Biochemist: The target is a heavy metal-associated domain protein from Desulfovibrio: MVLPLKMKINMWEHSKECRMKILKVNGMRCGHCKAAVEEAAAKIPGVSNPVVDLDAKELRYEESAPVDEAALRQAIFDIGFDPQ

The starting nanobody, numbered sequentially like the target, is: QVQLVESGGGLVQAGDSLRLSCAASGRGFSKFDYGWFRQALGKEREFVAVIFGKDGSTYYTDSVKGRFTISRDNAKNTVYLQMNSLKPEDTAVYYCARLARGPGINYRDESAAAYWGQGTQVTVSS

This is the structural model for those sequences.
């Protein structure tokens, strides 16, 4: 089913508002490390659905509002990991 | 990047003392928690001692209490393990670790380590 152009554009633009971001983080070795980083990231305004990939050494998150990236990096650093 | 380099190991007699050093690179040394772990031949790596960054409090595994002292020098970015009254059962490779914090992270568990040094051998002959 093809949506009207106006509705199709709105659905596309709404999906784009949840921009995916990736932050490289060194030092995460285990499931508890994954949980700790995800929890710390979730407290930062604008961060939605933070998910750590331990193998890739990445925190992936959706940006639902502008994120203070320095605050996010500091929160992760403060619990013992090294954001890049 | 972050590196931890242990030194000070060697071959000693029972009753002797040794001081291990762990030089840490990277920023923020004074805020982090550091631990010493050891691994004897054929055994799993076990917790020895921890020093916490926030308040300088220290904790030890029971078998080393009163004999070992963990300390640090923030000016030198170095963690120490003073080992007195050494026994043959202290023979192991000793590892320095920089520890993470968080829910479910147990400082006595090797999984708490964000970074490990390469280790230094301590051998205590009877």
């Amino acid at each position: 089913m093809v949506l009207p152009l106006k509705m199709k554009i709105n659905m596309w633009e709404h999906s784009k508002e949840c921009r995916m971001k990736i932050l490289k983080v060194n030092g995460m070795r285990c499931g508890h490390c994954k949980a700790a980083v995800e929890e710390a990231a979730a407290k930062i305004p604008g961060v939605s659905n933070p998910v750590v990939d331990l193998d890739a050494k990445e925190l992936r998150y959706e940006e639902s509002a502008p994120v203070d990236e320095a605050a996010l990096r500091q929160a992760i650093f403060d619990i013992g990991f090294d954001p890049q | 990047q972050v590196q931890l380099v242990e030194s000070g190991g060697g071959l000693v007699q029972a009753g002797d003392s040794l001081r291990l050093s762990c030089a840490a690179s990277g920023r923020g040394f004074s805020k982090f928690d550091y631990g010493w772990f050891r691994q004897a031949l054929g055994k799993e790596r076990e917790f020895v001692a921890v020093i916490f960054g926030k308040d300088g409090s220290t904790y030890y595994t029971d078998s080393v209490k009163g004999r070992f002292t963990i300390s640090r020098d923030n000016a030198k970015n170095t963690v120490y393990l003073q080992m007195n009254s050494l026994k043959p059962e202290d023979t192991a490779v000793y590892y320095c670790a920089r520890l993470a914090r968080g829910p479910g992270i147990n400082y006595r568990d090797e999984s708490a380590a964000a970074y490990w040094g390469q280790g230094t051998q301590v051998t205590v002959s009877s």

All structures and effects of sequence changes here are predicted, not measured.

How is binding affected by Arg27Ile+Gly104Ile+Tyr115Phe in the nanobody?

Structural biologist: Positively, by prediction, so this mutant becomes the baseline. In CDR1, Ile27 rests on target Phe77 as arginine did. In CDR3, Ile104 keeps the backbone hydrogen bond to target His32 and adds packing against it. Phe115 gives up tyrosine's hydrogen bonds to target Asn26 and Asp82 but lies against both, and against Gly27. Target Asp82 also loses its salt bridge with binder Arg98 and gains contact with framework Val2. Better packing may outweigh the lost polar bonds, though no single swap can take the credit.

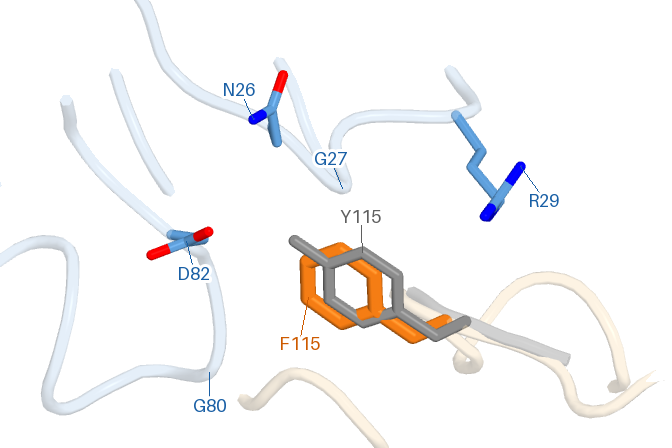
Tyr115Phe is shown with the old side chain gray, the new one orange, and target Asn26, Gly27, Arg29, Gly80 and Asp82 blue. Dashes in these pictures mark polar contacts in a single prediction; the text counts only contacts that most of the models share.

Biochemist: What happens to affinity when Ile104Lys+Ala114Asn is introduced?

Structural biologist: Predicted affinity falls sharply, and no reliable pose emerges. Binder Ala114 fits against target Gly27 and Phe81 while its backbone bonds to Arg29, so asparagine may be too large and polar there. Lysine beside target His32 could also contribute.

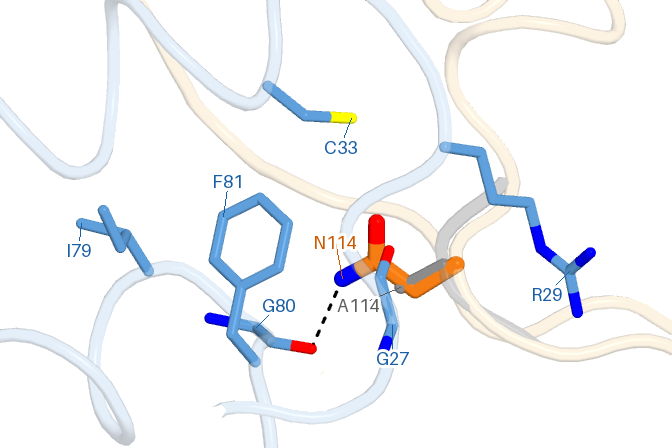
Ala114Asn is shown with target Gly27, Arg29, Cys33 and Phe81.

Biochemist: Does Leu99Tyr+Ala113Asp+Ala114Glu retain, exceed or fall short of the baseline's binding?

Structural biologist: It falls far short in the prediction, with no convincing placement. Both alanines bond to target Arg29 through their backbones, so acidic side chains need not help, despite the nearby positive charge. Glu114 may instead bury a charge against target Phe81. Binder Leu99 only grazes the target, and tyrosine's part is unclear.

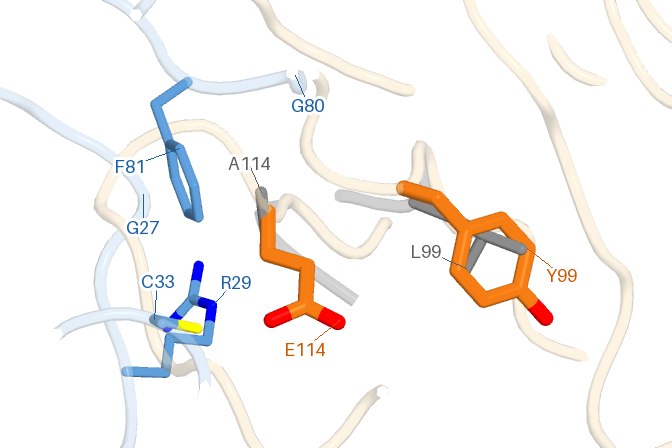
Ala114Glu and Leu99Tyr are laid onto the earlier pose near target Gly27, Arg29, Gly80 and Phe81.

Biochemist: Following Ile27Arg+Arg101Lys, how does the binder compare with the baseline?

Structural biologist: It is predicted to bind better, and both swaps carry forward. The restored Arg27 still lies on target Phe77. In CDR3, Lys101 loses arginine's hydrogen bond to the backbone of target Asp78 but keeps the packing and backbone-to-backbone bond with Ile79. Arginine's flat, charged tip may suit the Phe77 ring, but the contacts don't reveal which swap helps.

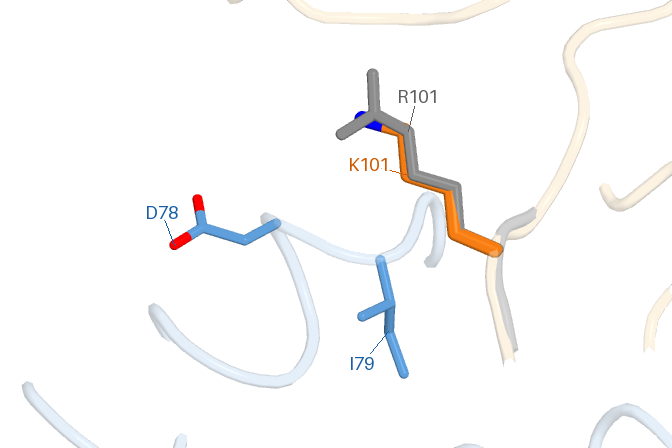
Arg101Lys is shown beside target Asp78 and Ile79.

Biochemist: What is the effect of Arg27Leu+Lys31Met+Pro103Lys on affinity?

Structural biologist: Computed affinity decreases greatly, leaving the pose uncertain. In CDR1, Lys31 lies against target Phe77 and forms a salt bridge with Asp78, which methionine cannot make. Replacing Pro103, which touches target Glu39, may also loosen CDR3. Neither effect can be separated from that of Leu27.

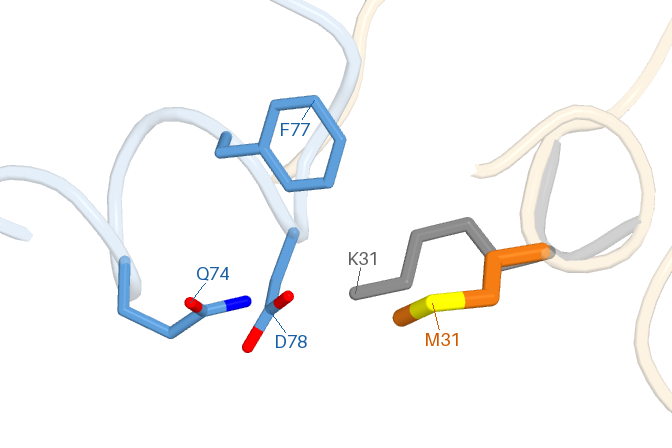
Lys31Met is laid onto the earlier pose beside target Gln74, Phe77 and Asp78.

Biochemist: How is binding affected by Arg27Ile+Phe115Ile?

Structural biologist: Very negatively, according to the prediction, which finds no dependable complex. Ile27 is compatible with an earlier baseline, so suspicion falls on position 115. A branched isoleucine probably cannot reproduce the ring's broad contact with target Asn26, Gly27 and Asp82.

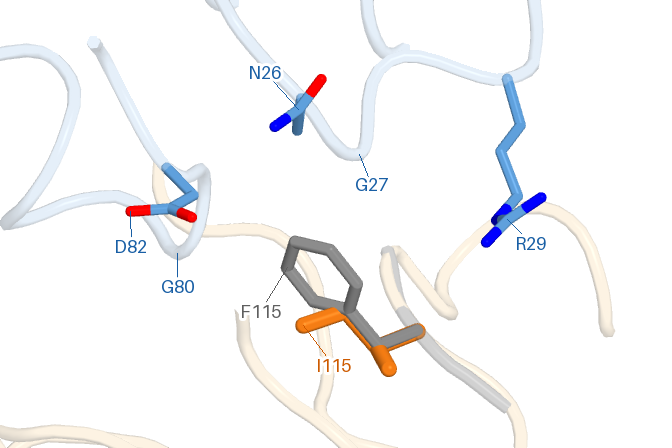
Phe115Ile is placed on the earlier pose near target Asn26, Gly27 and Asp82.

Biochemist: What happens to affinity with Phe115Leu alone?

Structural biologist: Expected affinity drops steeply, and the binder has no clear placement. This mutant isolates position 115. Leucine is hydrophobic too, so the target loops around Gly27 and Asp82 seem to need the size and flatness of a ring.

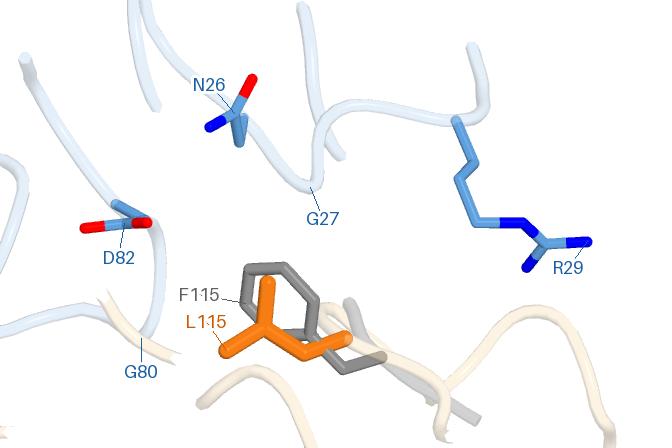
Phe115Leu is shown with target Asn26, Gly27 and Asp82.

Biochemist: Does Arg27Trp retain, exceed or fall short of the baseline's binding?

Structural biologist: It is predicted to fall short. Tryptophan still leans on target Phe77, and binder Ser111 gains contact with target Cys30, so the contacts don't explain the decline. Pairing two aromatic side chains apparently offers no advantage here.

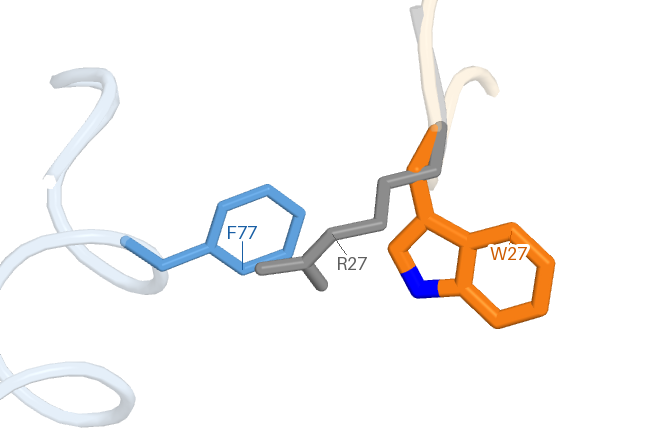
Arg27Trp is shown beside target Phe77.

Biochemist: Following Arg27Glu, how does the binder compare?

Structural biologist: It binds worse than the baseline in the model. Glutamate hardly reaches target Phe77. It is shorter than arginine, and its negative charge is probably a poorer partner for the electron-rich face of a ring.

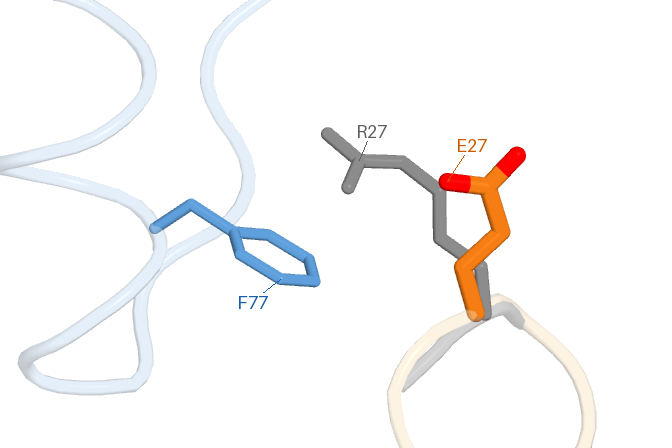
Arg27Glu is shown next to target Phe77.

Biochemist: What effect does Leu99Phe+Phe115Lys have on affinity?

Structural biologist: Predicted affinity decreases heavily, with no trustworthy pose. Lysine puts a flexible, charged chain where the ring was, and the nearby target Asp82 apparently doesn't compensate. Binder Leu99 only brushes target Ile79 and Gly80, but enlarging it could carry its own cost.

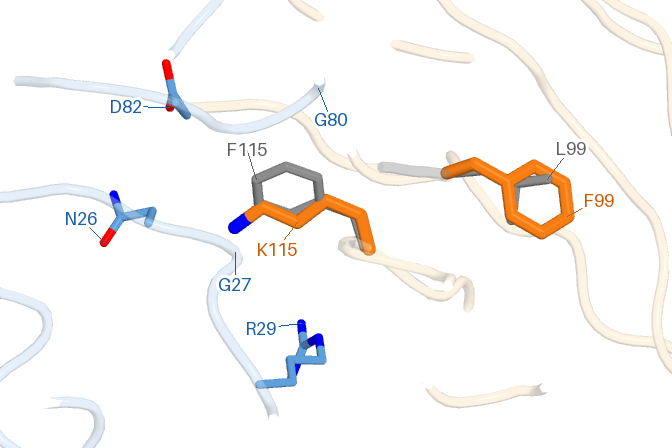
Phe115Lys and Leu99Phe are overlaid on the earlier pose near target Asn26, Gly27, Gly80 and Asp82.

Biochemist: How is binding affected by Phe32Val?

Structural biologist: Very negatively in the prediction, and the pose becomes doubtful. This CDR1 phenylalanine covers target Phe77 and Gly80, where a helix gives way to a loop. Glycine leaves room for a large neighbor, and valine is probably too short to fill it.

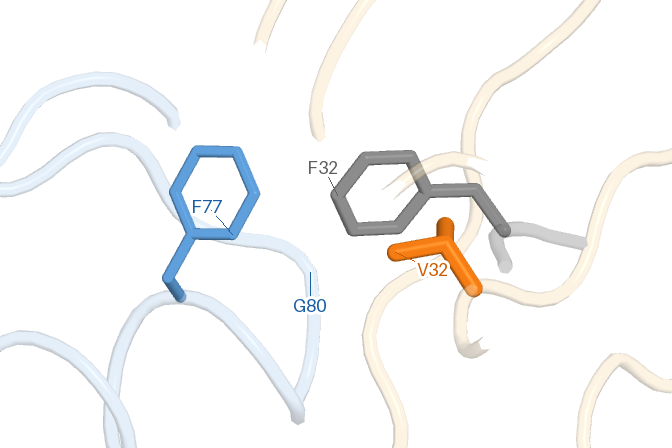
Phe32Val is shown with target Phe77 and Gly80.

Biochemist: What happens to affinity when Arg98Asp+Leu99Ile is introduced?

Structural biologist: Computed affinity falls a long way, without a settled complex. In CDR3, Arg98 hydrogen-bonds to the backbone of target Gly80. Aspartate lacks both its reach and its donor groups, and might repel target Asp82. The share due to Ile99 is unknown.

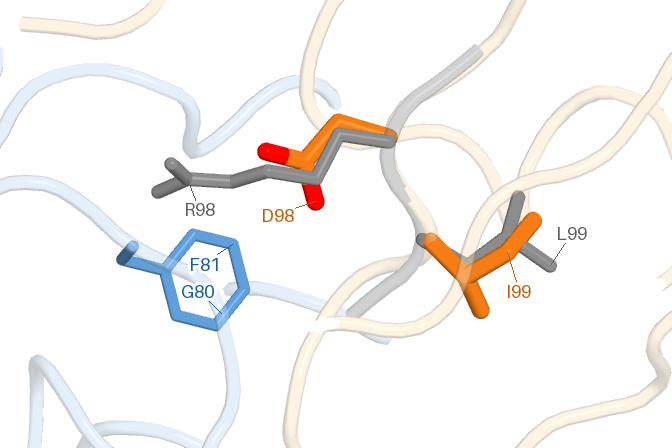
Arg98Asp and Leu99Ile are laid onto the earlier pose beside target Gly80 and Phe81.

Biochemist: Does Gly28Ala+Lys101Asn+Phe115Thr match, exceed or fall short of the baseline?

Structural biologist: Its predicted binding falls far short, and its placement is unresolved. Losing the ring at 115 is a likely cause, given Phe115Leu. Asparagine may also pack less well than lysine against target Ile79, while binder Gly28 has only marginal contact with target Phe77 to lose.

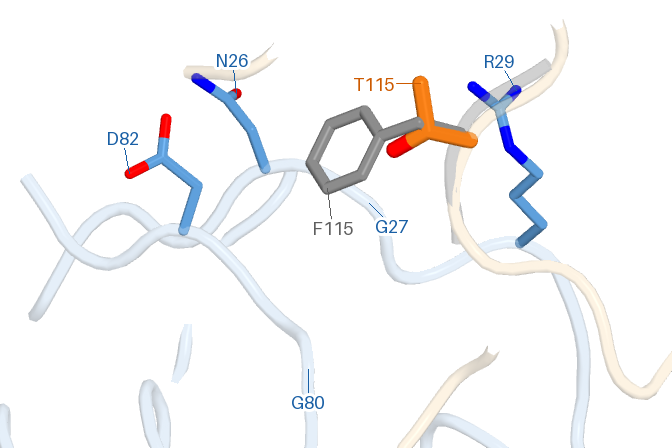
Phe115Thr is placed on the earlier pose with target Asn26, Gly27 and Asp82.

Biochemist: Following Ile104Gln, how does the binder compare with the baseline?

Structural biologist: It is predicted to bind better and becomes the new baseline. Glutamine keeps both the packing and the backbone hydrogen bond with target His32, and adds a side-chain hydrogen bond to it. That bond plausibly explains the gain, since an amide can pair with histidine's ring nitrogens as isoleucine cannot.

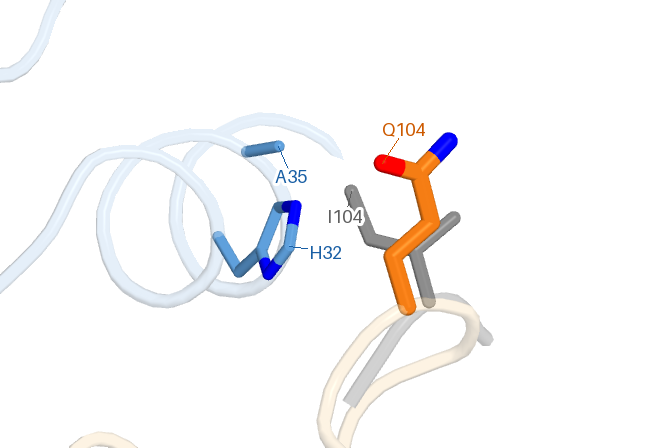
Ile104Gln is shown with target His32 and Ala35.

Biochemist: What is the effect of Arg98Thr on affinity?

Structural biologist: Modelled affinity decreases sharply, and no credible pose remains. Threonine can donate a hydrogen bond, but it is probably too short to reach the backbone of target Gly80 as arginine does.

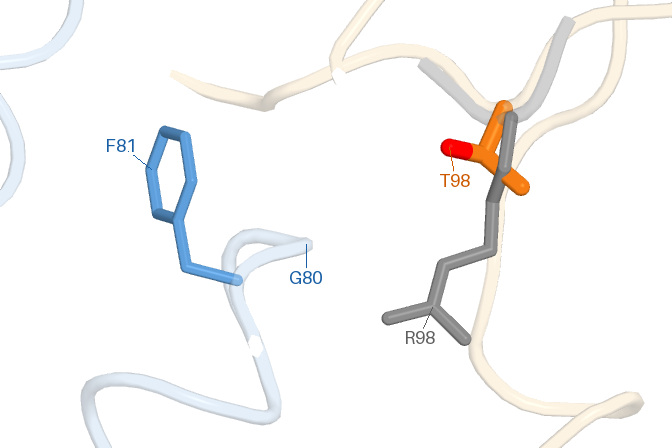
Arg98Thr is shown beside target Gly80 and Phe81.

Biochemist: How is binding affected by Arg98Tyr?

Structural biologist: Very negatively, by prediction, again with an uncertain pose. Tyrosine is longer than threonine, but its rigid ring may point the hydroxyl away from target Gly80. Arginine's reach, flexibility and charge could all matter.

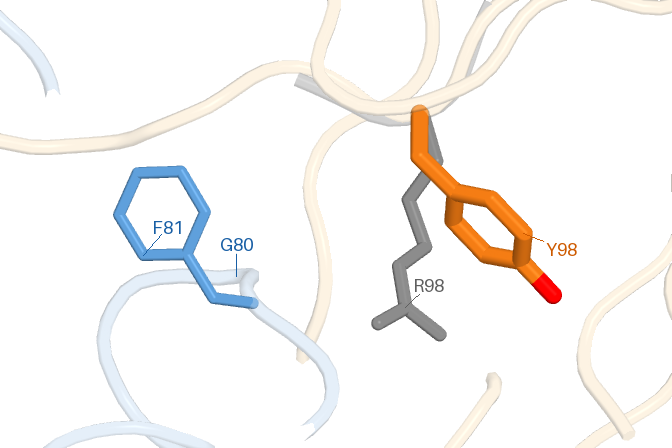
Arg98Tyr is overlaid on the earlier pose beside target Gly80 and Phe81.

Biochemist: What happens to affinity with Ala100Met?

Structural biologist: Predicted affinity falls steeply. This CDR3 methionine keeps alanine's contact with target Phe81 and also reaches Cys33, but binder Gln104 and Ile105 both lose their packing against target His32. The added bulk seems to shift the loop, gaining contact locally at a greater cost farther along.

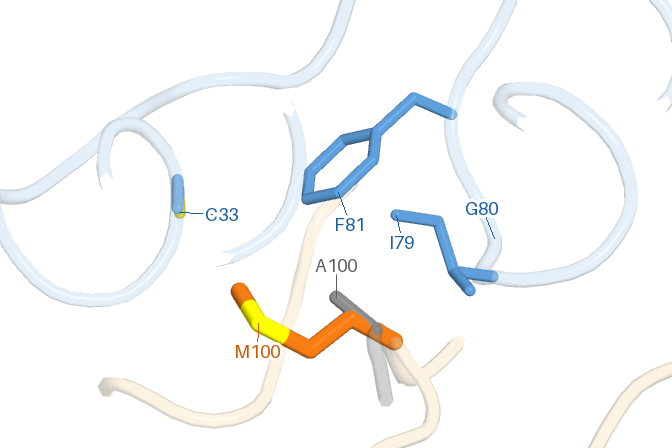
Ala100Met is shown among target Cys33, Ile79, Gly80 and Phe81.

Biochemist: Does Lys101Glu retain, exceed or fall short of the baseline's binding?

Structural biologist: It falls far short in the model, with no reliable arrangement. Lysine packs against target Ile79 and bonds to it backbone to backbone. Glutamate could in principle keep that bond, so the trouble may be its negative charge near target Asp78 and the end of that helix.

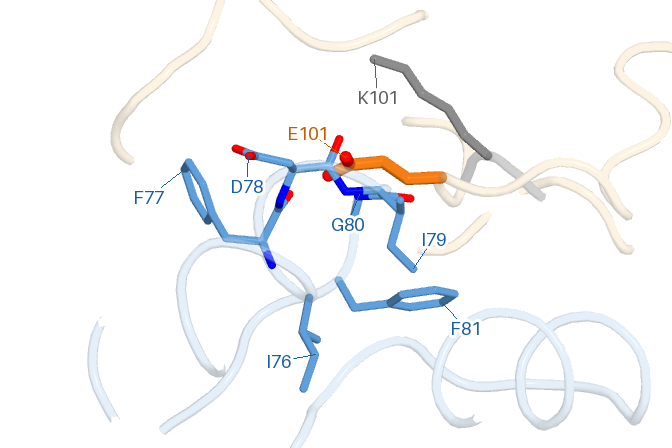
Lys101Glu is laid onto the earlier pose near target Phe77, Asp78, Ile79 and Gly80.

Biochemist: Following Arg27Ala+Phe115Met, how does the binder compare?

Structural biologist: It is expected to bind far worse than the baseline and cannot be placed with confidence. Alanine offers little surface to target Phe77, and methionine lacks the flat ring that meets target Asn26, Gly27 and Asp82. Both losses may contribute.

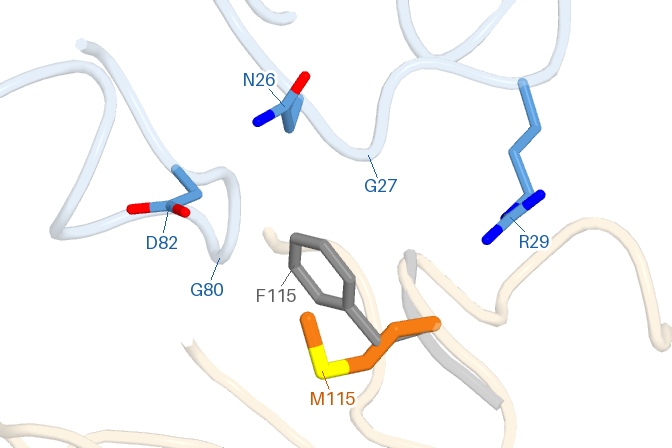
Phe115Met is placed on the earlier pose near target Asn26, Gly27 and Asp82.

Biochemist: Which design comes out best overall?

Structural biologist: The one carrying Arg101Lys+Gly104Gln+Tyr115Phe, which has a confidently modelled interface and is predicted to bind far better than the starting nanobody: QVQLVESGGGLVQAGDSLRLSCAASGRGFSKFDYGWFRQALGKEREFVAVIFGKDGSTYYTDSVKGRFTISRDNAKNTVYLQMNSLKPEDTAVYYCARLAKGPQINYRDESAAAFWGQGTQVTVSS

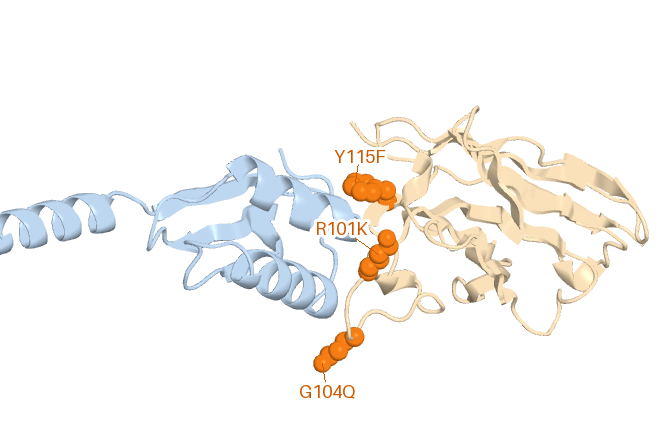
The whole final complex is shown with the target pale blue, the binder pale orange, and the side chains that differ from the start as orange spheres.

Biochemist: What does this target want from a binder?

Structural biologist: The predictions favor two aromatic anchors on the binder: Phe32 against target Phe77 and Gly80, and Phe115 against target Asn26, Gly27 and Asp82. They also favor side chains that can reach a hydrogen-bond partner, with Arg98 meeting the backbone of target Gly80 and Gln104 meeting target His32.

Along the target helix bearing Phe77, Asp78 and Ile79, they prefer long, positively charged residues at binder positions 27 and 101, and probably 31, though that one changes only alongside other swaps. Near target Phe81 they favor a small residue at binder position 100 and, less certainly, 114, with the backbone of 113 and 114 bonding to target Arg29.

The changes to avoid, on these predictions, are non-aromatic replacements for either anchor, losing Arg98, acids at 27 or 101, tryptophan at 27, and extra bulk at 100, even when it adds a contact.